Scientist: This site on a bacterial abortive phage infection protein mixes acidic and basic side chains with a few hydrophobic ones, so a charge that suits one residue may repel its neighbour. How does an antibody Fv fit such a surface?

The target sequence is: MNEEKMINEVLDKLKNGEISEYYVSKDKFLSFRSVLVKRPDFKHFRGIAQRGGDVIYRYLETPRS

The starting Fv is: VH: QVQLVQSGAEVKKPGSSVKVSCKASGGTLSKSIISWVRQAPGQGLEWMGWIVVRKGSTNYAQKFQGRVIITADESSNTAYMELNSLKSEDTAVYYCAKNVRLPLPGDPESYVNVMGIWGQGTMVTVSS VL: DIVLTQTPLSLPVSLGDQASISCRSSQSLLLPGLISNLHWYLQKPGQSPKLLIYKVSNRASGVPDRFSGSGSGTDFTLKISRVEAEDLGVYFCSQITVNPPITFGAGTKLELK

In silico complex, binder last:
């Protein structure tokens, strides 16, 4: 499966509420973010930095300003 | 607030099918996830599957895969659950439930999704 | 599928008692940096289930503060500090790890002695 396709499926699941959060390890963060920023709805996703550089993503009903 | 109103009780023979409706009022289903959960008499709750209404995509519990069909009609604001090849052990109250977005303490900009609004239930009795 | 085992299955009480209900999962529900997707429902006699506690310890809207939830990993607890008549019914824990299926415990019936 294409990595970009997998990441977009996860982002769609967050958007649709199928999952409430998604954990991205530090070593996968840049590839995940590179797909996210291409999306028209990327400002609806909030990354919450964790200790050690991992990130948790959640979907915001109201987009980030 | 959104309310879910289900179709009335049904009595069915083994081998037949049933289709239960779940109509929303006070809000749209278009951005919702609708689950179907059943409860046999005197028993606990059993998740059957859900539909992501906007996408039309479904996920079914393995036990019901191949027998259950969950659909939604956005124009009528109604979700449906069809269960085929009925057996006596399918006698149960069938609930629809809508996910709600609930705030997380400590991060008020984030929400979690959980089944929070339930229909009144539909009794389906399967007997010869 | 993850099995949730509730104990006790029946909990007879007097009004004003403290009550404690256990939910144990067959696998850890621990998620890195996250609170488990472990929820509690109350089904009063003749009614649909109603959400009581979500994400282990968060009370749903309108739920009195005598209800509290705790736990992590495999062991989760719902406590009622002083049981009132309106609290009687069947309590279910539920979980979704990250993805379906959603599973429920068998229920704990809180009833008068």
């Amino acid at each position: 499966m294409n990595e970009e396709k997998m990441i977009n499926e996860v982002l769609d699941k967050l958007k649709n509420g199928e999952i409430s959060e998604y954990y991205v390890s530090k070593d996968k963060f840049l590839s995940f973010r590179s797909v996210l920023v291409k999306r028209p709805d990327f400002k609806h996703f909030r990354g919450i930095a964790q200790r050690g550089g991992d990130v948790i993503y959640r979907y915001l009903e109201t987009p980030r300003s | 607030q959104v309310q879910l109103v289900q179709s009335g009780a049904e009595v069915k023979k083994p081998g037949s099918s049933v289709k239960v409706s779940c109509k929303a009022s006070g809000g749209t289903l278009s951005k919702s996830i609708i689950s179907w959960v059943r409860q046999a008499p005197g028993q606990g709750l059993e998740w059957m599957g859900w539909i992501v209404v906007r996408k039309g995509s479904t996920n079914y519990a393995q036990k019901f895969q191949g027998r259950v069909i969950i659909t939604a009609d956005e124009s009528s604001n109604t979700a449906y659950m069809e269960l085929n090849s009925l057996k006596s052990e399918d006698t149960a109250v069938y609930y629809c439930a809508k996910n709600v977005r609930l705030p997380l303490p400590g991060d008020p900009e984030s929400y979690v999704n959980v089944m929070g609004i339930w229909g009144q239930g539909t009794m389906v009795t399967v007997s010869s | 599928d993850i099995v949730l085992t509730q104990t006790p299955l029946s909990l007879p009480v007097s009004l004003g008692d403290q009550a404690s209900i256990s939910c144990r999962s067959s696998q850890s529900l621990l998620l890195p940096g996250l609170i488990s997707n472990l929820h509690w429902y109350l089904q009063k006699p003749g009614q649909s289930p109603k959400l009581l506690i979500y994400k282990v310890s968060n009370r749903a809207s309108g739920v009195p503060d005598r209800f509290s939830g705790s736990g992590s990993g495999t062991d989760f607890t719902l406590k009622i500090s002083r049981v009132e008549a309106e609290d009687l019914g069947v309590y279910f824990c539920s979980q979704i790890t990250v993805n379906p299926p959603i599973t429920f415990g068998a229920g704990t019936k809180l009833e008068l002695k």

Colleague: Binder residues take HC or LC for heavy or light chain, and unprefixed residues are the target's. Numbering is sequential along each chain, without an antibody scheme. The structures and effects are all computed, so every verdict comes from a prediction rather than an assay.

Initially, CDR-H1 and CDR-H2 cover N16, G17 and E18. In CDR-H3, HC R101 pairs with E61, HC D107 pairs with R46 and R58, and HC L104 rests against R58. The light chain meets E21, Y23 and I56.

Scientist: What's the verdict on HC E109S, HC N113L and LC L34V together?

Colleague: Unfavourable, with weaker predicted binding. In the parent sequence, meaning the best design so far, HC E109 grazes R46 and L60, HC N113 contacts G17 and makes a backbone hydrogen bond to S20, and LC L34 lies against E21 and I56. The variant has no reliably modelled position on the target, and no single edit can be blamed.

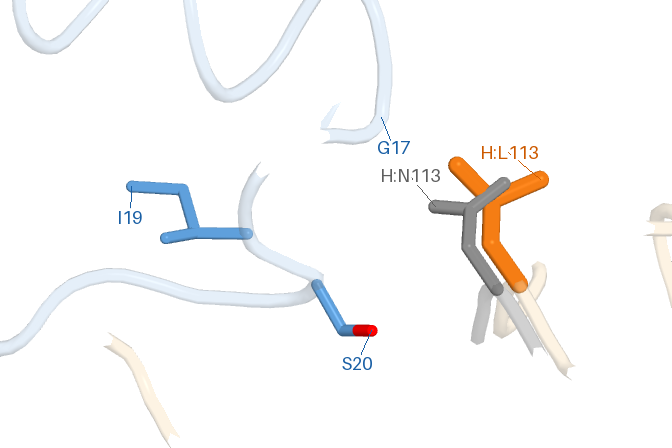
HC N113L beside G17, I19 and S20, with the old side chain gray, the new one orange and target residues blue. Dashes in these pictures mark polar contacts in a single prediction; the text counts only contacts that most of the models share.

Scientist: Is HC E109F a gain-of-affinity substitution?

Colleague: No, it reduces predicted affinity. The glutamate only brushes R46 and L60, and the phenylalanine variant cannot be placed confidently. An acid near R46 may help, but such light contacts don't settle it.

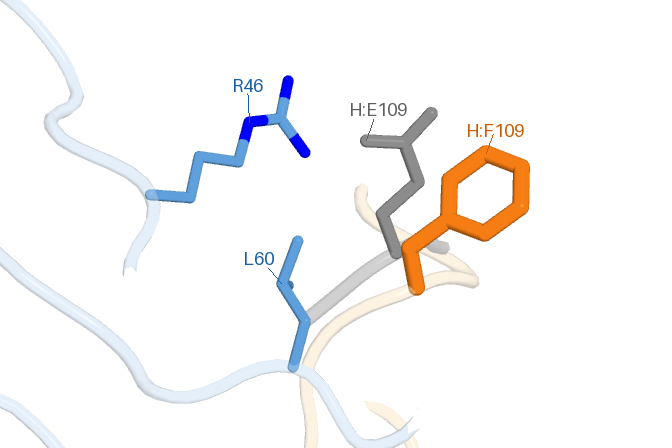
HC E109F with target R46 and L60.

Scientist: How would HC R54Q with HC D107E change the interaction?

Colleague: It likely wouldn't change it, by the prediction, so neither is kept. HC position 54 has no stable contact either way. The longer acid at HC 107 retains the R58 salt bridge but loses R46, and HC L104 leaves R58, apparently at little net cost.

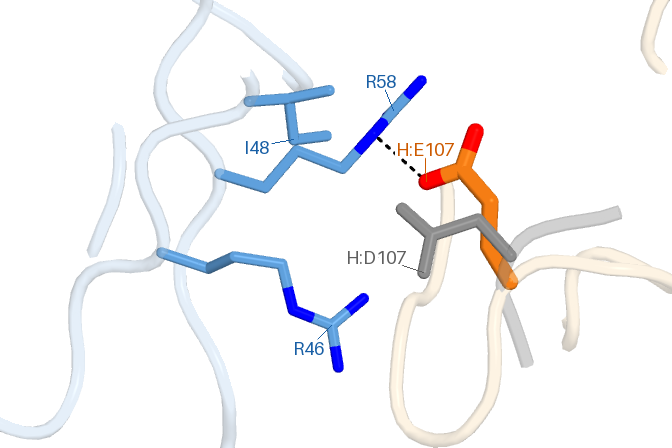
HC D107E with target R46, I48 and R58.

Scientist: What's the verdict on HC L104F?

Colleague: Favourable: predicted binding improves, and this becomes the parent sequence. Leucine reaches only R58, whereas phenylalanine spans S20, E21 and R58. Its flat ring probably covers the carbon portions of these polar residues better. Elsewhere, HC Y111 gains contact with E61, and HC R54 approaches the similarly charged K15.

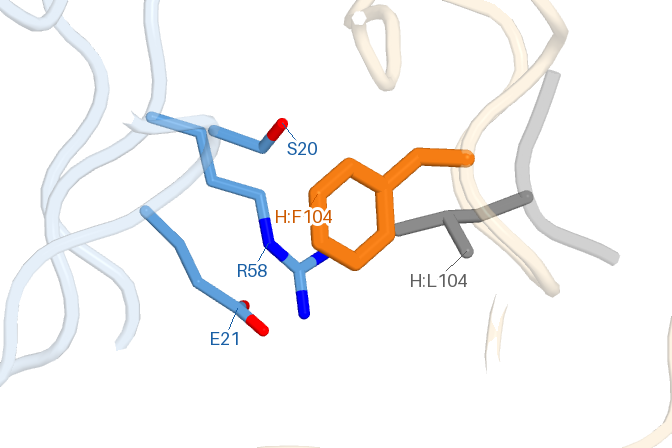
HC L104F with target S20, E21 and R58.

Scientist: Does HC G106D raise affinity?

Colleague: Yes, modelled affinity improves, and the edit is carried forward. Glycine has no lasting contact, while aspartate forms a salt bridge with R58. HC D107 gives up its own bridge to that arginine, suggesting that HC 106 is the better place from which to pair with it.

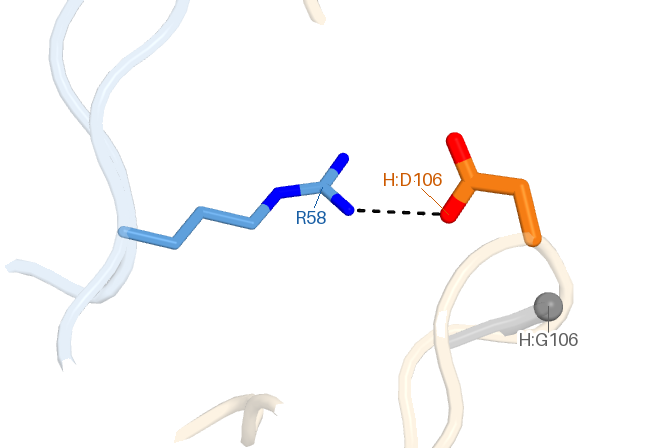
HC G106D with target R58.

Scientist: How would HC R54P affect the interaction?

Colleague: It is expected to stay about the same, so the parent sequence stands. This CDR-H2 arginine hydrogen-bonds to N16 but sits near the positive K15, while proline just skims N16. Losing a bond and relieving a repulsion may cancel out.

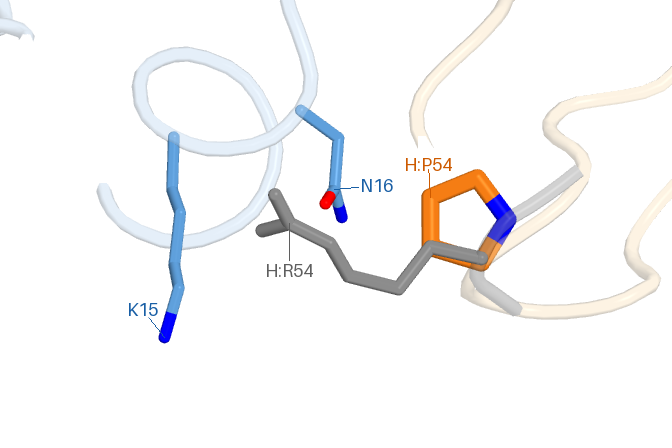
HC R54P with target K15 and N16.

Scientist: And the verdict on HC F104Y?

Colleague: Unfavourable, with weaker computed binding. Tyrosine still lies against E21 and R58 and adds hydrogen bonds to E21 and the S20 backbone, but the packing against S20 goes. Stripping water from a hydroxyl has a cost, which these bonds may not repay.

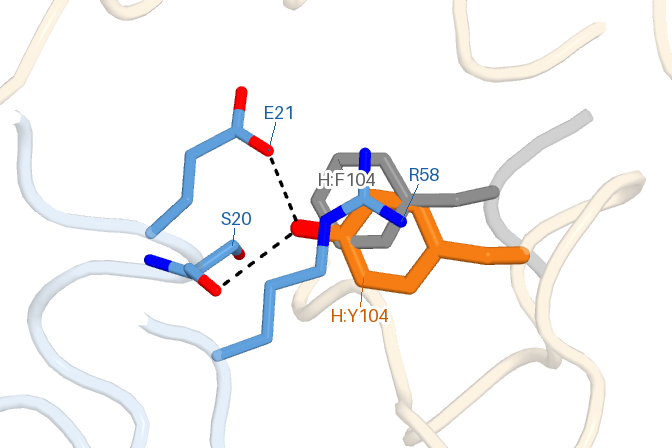
HC F104Y with target S20, E21 and R58.

Scientist: Is HC F104Y combined with HC S110D a gain in affinity?

Colleague: No, predicted affinity falls sharply. Both original residues contact R58, and the variant yields no trustworthy bound arrangement. Since tyrosine alone does less harm, the aspartate probably adds to the damage, perhaps by crowding another acid into an acidic loop.

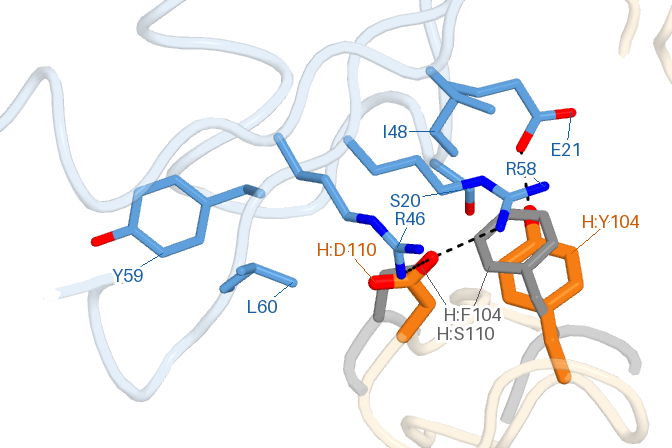
HC S110D and HC F104Y with target S20, E21, R46, R58 and nearby residues.

Scientist: What would HC F104D plus HC N113H do to the interaction?

Colleague: They would weaken it greatly, according to the prediction. Aspartate trades the ring's broad packing for a salt bridge with R58, while HC D106 loses its own. Histidine preserves the G17 contact and the backbone bond to S20. Losing the ring is a plausible cause, but the edits aren't separated.

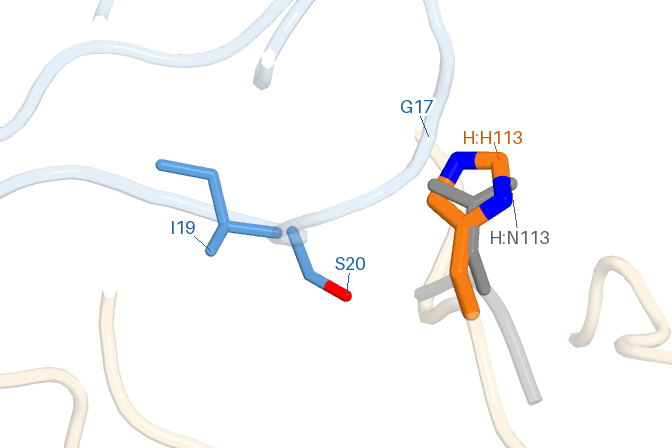
HC N113H with target G17, I19 and S20.

Scientist: What's the verdict on HC V52T with HC R54K?

Colleague: Unfavourable: modelled binding weakens. Valine sits against N16 and E18, which the similarly sized but more polar threonine hardly reaches. Lysine loses the arginine's hydrogen bond to N16. Together they seem to loosen the hold of CDR-H2.

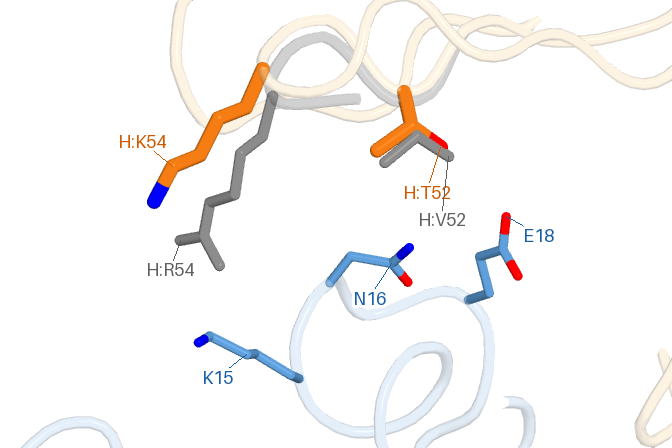
HC V52T and HC R54K with target K15, N16 and E18.

Scientist: Do HC Y111G and LC I35R increase affinity?

Colleague: Yes, predicted affinity improves, and both enter the parent sequence. Glycine gives up the tyrosine's contact with E61 and only grazes S20 and Y59, while LC 35 brushes E21 before and after. HC R101 gains a hydrogen bond to the K15 backbone. CDR-H3 may settle better, or the new arginine may favour the acidic E21, but the contacts don't clearly explain the gain.

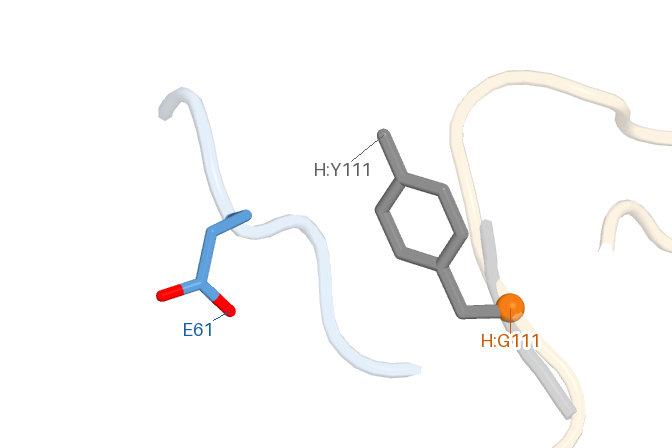
HC Y111G with target E61.

Scientist: How would HC F104Q with HC S110W change the interaction?

Colleague: They are predicted to weaken it severely. Glutamine makes no steady contact. Tryptophan covers S20, E21, R58 and L60, where serine meets only R58, but the salt bridges from HC D106 to R58 and HC K55 to E18 disappear. A ring supplied from this other position apparently cannot replace the phenylalanine.

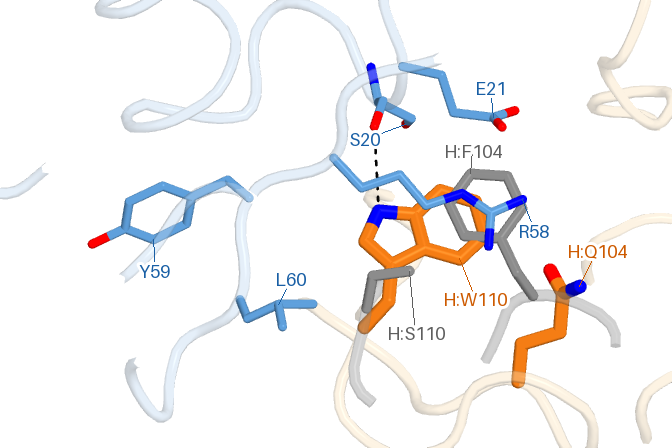
HC S110W and HC F104Q with target S20, E21, R58, Y59 and L60.

Scientist: What's the verdict on HC I33L and HC G111S?

Colleague: Unfavourable, with weaker expected binding. In CDR-H1, leucine keeps E18 but loses G17. Serine makes the same faint contacts as glycine, and HC K55 switches from E18 to D12. Either altered branching or reduced loop flexibility could be responsible.

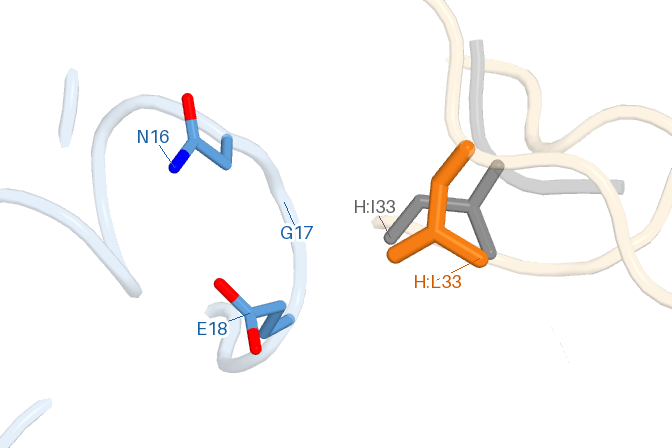
HC I33L with target N16, G17 and E18.

Scientist: Is HC R54Q with HC F104E a gain-of-affinity pair?

Colleague: No, computed affinity drops steeply. Glutamate forms a salt bridge with R58 but puts negative charge beside E21, and no longer covers S20 or E21. Glutamine removes the charge near K15 and makes no stable contact. HC R54Q is tolerated in an earlier pair, so suspicion falls mainly on the glutamate.

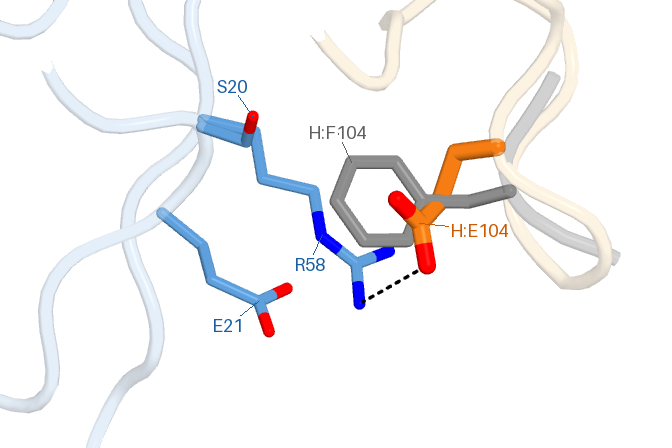
HC F104E with target S20, E21 and R58.

Scientist: How would HC D107T alter the interaction?

Colleague: The prediction shows little change, and the edit isn't kept. Threonine loses the R46 salt bridge, stays against I48 and hydrogen-bonds to R58. With HC D106 present, a charge here seems dispensable.

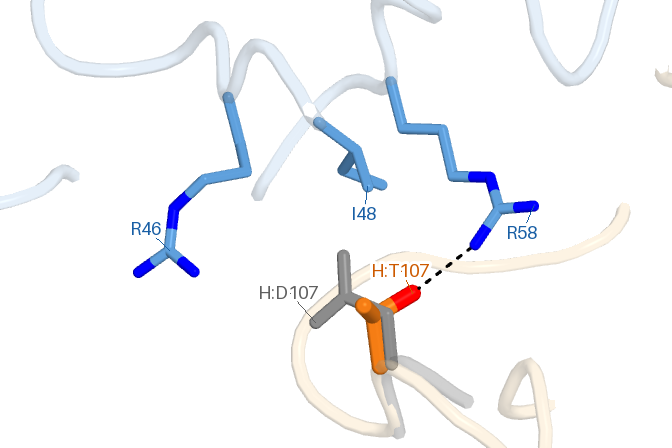
HC D107T with target R46, I48 and R58.

Scientist: What's the verdict on HC F104W?

Colleague: Unfavourable: predicted binding is weaker. Tryptophan retains E21 and R58 but loses S20. The larger ring probably fits this patch less well, so being aromatic isn't sufficient.

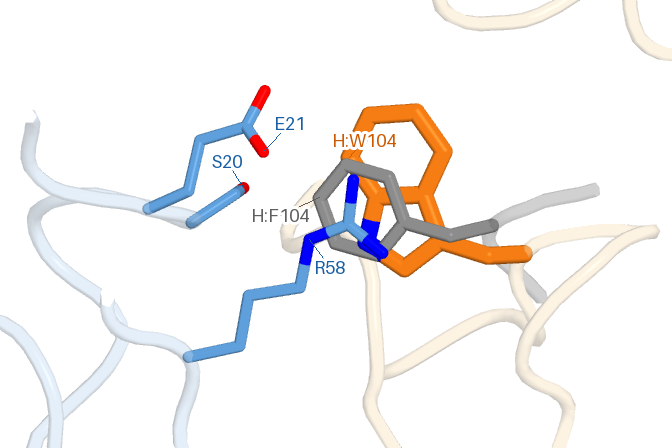
HC F104W with target S20, E21 and R58.

Scientist: Is HC N113L alone a gain-of-affinity substitution?

Colleague: No, it greatly reduces modelled affinity. Leucine keeps the G17 contact and the backbone bond to S20, so the local contacts explain little. Elsewhere, HC K55 loses its bridge to E18 and LC L34 leaves E21. A small polar amide may suit this stretch of target backbone better than a hydrocarbon.

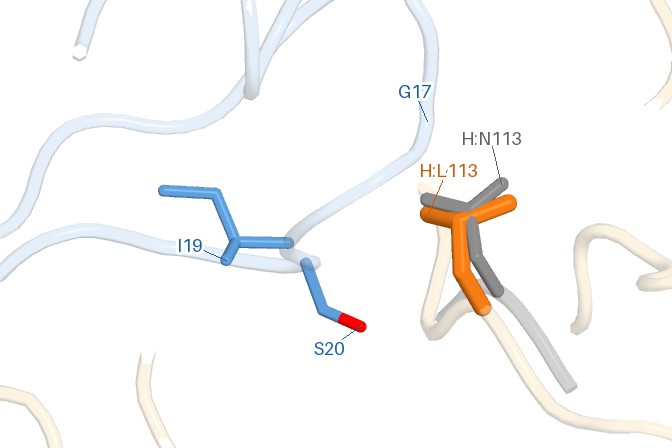
HC N113L with target G17, I19 and S20.

Scientist: How would HC R54P, LC G33Y and LC L34S change the interaction?

Colleague: They would strengthen it, by the prediction, and all are kept. In CDR-L1, glycine scarcely reaches Y23 and I56, whereas tyrosine lies against Y23, Q50, D54 and I56 and hydrogen-bonds to D54. Serine exchanges leucine's packing on E21, Y23 and I56 for a hydrogen bond to E21. Proline rests on N16 and removes the charge near K15. It is neutral alone in an earlier parent sequence, which points toward the light-chain pair without isolating either edit.

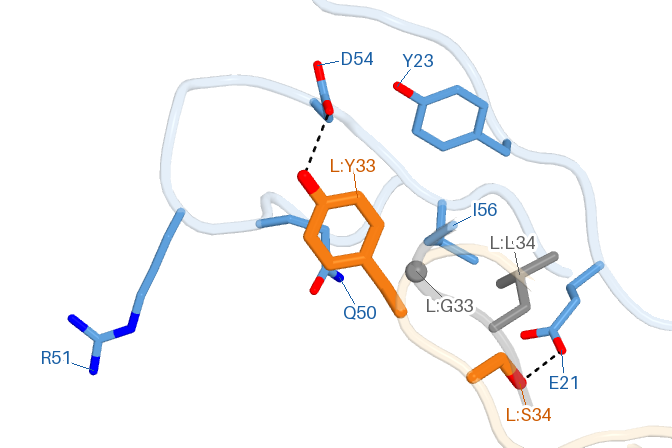
LC G33Y and LC L34S with target E21, Y23, Q50, R51, D54 and I56.

Scientist: Which design is best overall?

Colleague: That variant, whose predicted binding is far better than the start's, with a confidently modelled interface. It carries HC R54P, HC L104F, HC G106D, HC Y111G, LC G33Y, LC L34S and LC I35R.

Its sequence is: VH: QVQLVQSGAEVKKPGSSVKVSCKASGGTLSKSIISWVRQAPGQGLEWMGWIVVPKGSTNYAQKFQGRVIITADESSNTAYMELNSLKSEDTAVYYCAKNVRLPFPDDPESGVNVMGIWGQGTMVTVSS VL: DIVLTQTPLSLPVSLGDQASISCRSSQSLLLPYSRSNLHWYLQKPGQSPKLLIYKVSNRASGVPDRFSGSGSGTDFTLKISRVEAEDLGVYFCSQITVNPPITFGAGTKLELK

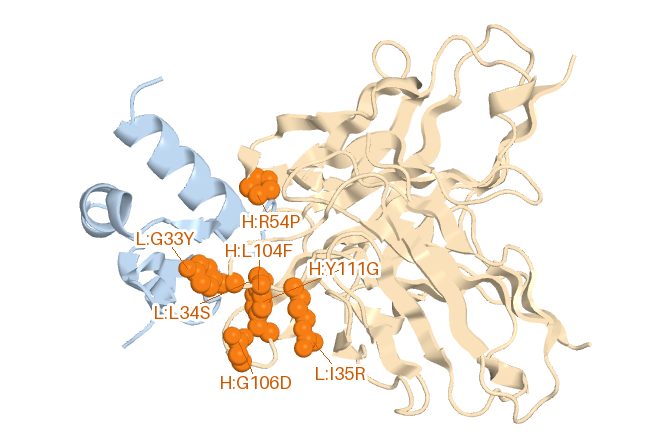
The whole final complex, with the target pale blue, the binder pale orange and side chains that differ from the start as orange spheres.

Scientist: So what does this target want from a binder?

Colleague: The predictions favour phenylalanine at HC 104, spread across S20, E21 and R58, with aspartate at HC 106 supplying the charge partner for R58. They favour keeping asparagine at HC 113, which in the final model hydrogen-bonds to the backbone of G17 and I19, and glutamate at HC 109, which ends up paired with R46. Basic residues meet the target's acids: HC K55 with E18, HC R101 with E61, and LC K55 with E21.

With less certainty, because the evidence comes from combined edits, they favour HC I33 and HC V52 against N16 to E18, glycine at HC 111 alongside LC R35, and LC Y33 over Y23 and I56 with a small polar neighbour at LC 34. HC 54 and HC 107 are more forgiving.

They disfavour a hydroxylated or larger ring at HC 104, leucine at HC 113 and phenylalanine at HC 109. Variants with an acid or amide at HC 104, or with HC S110 replaced, also fare badly, though always alongside another edit. On this surface, an added hydrogen bond or salt bridge is not expected to help if it costs the central ring its fit.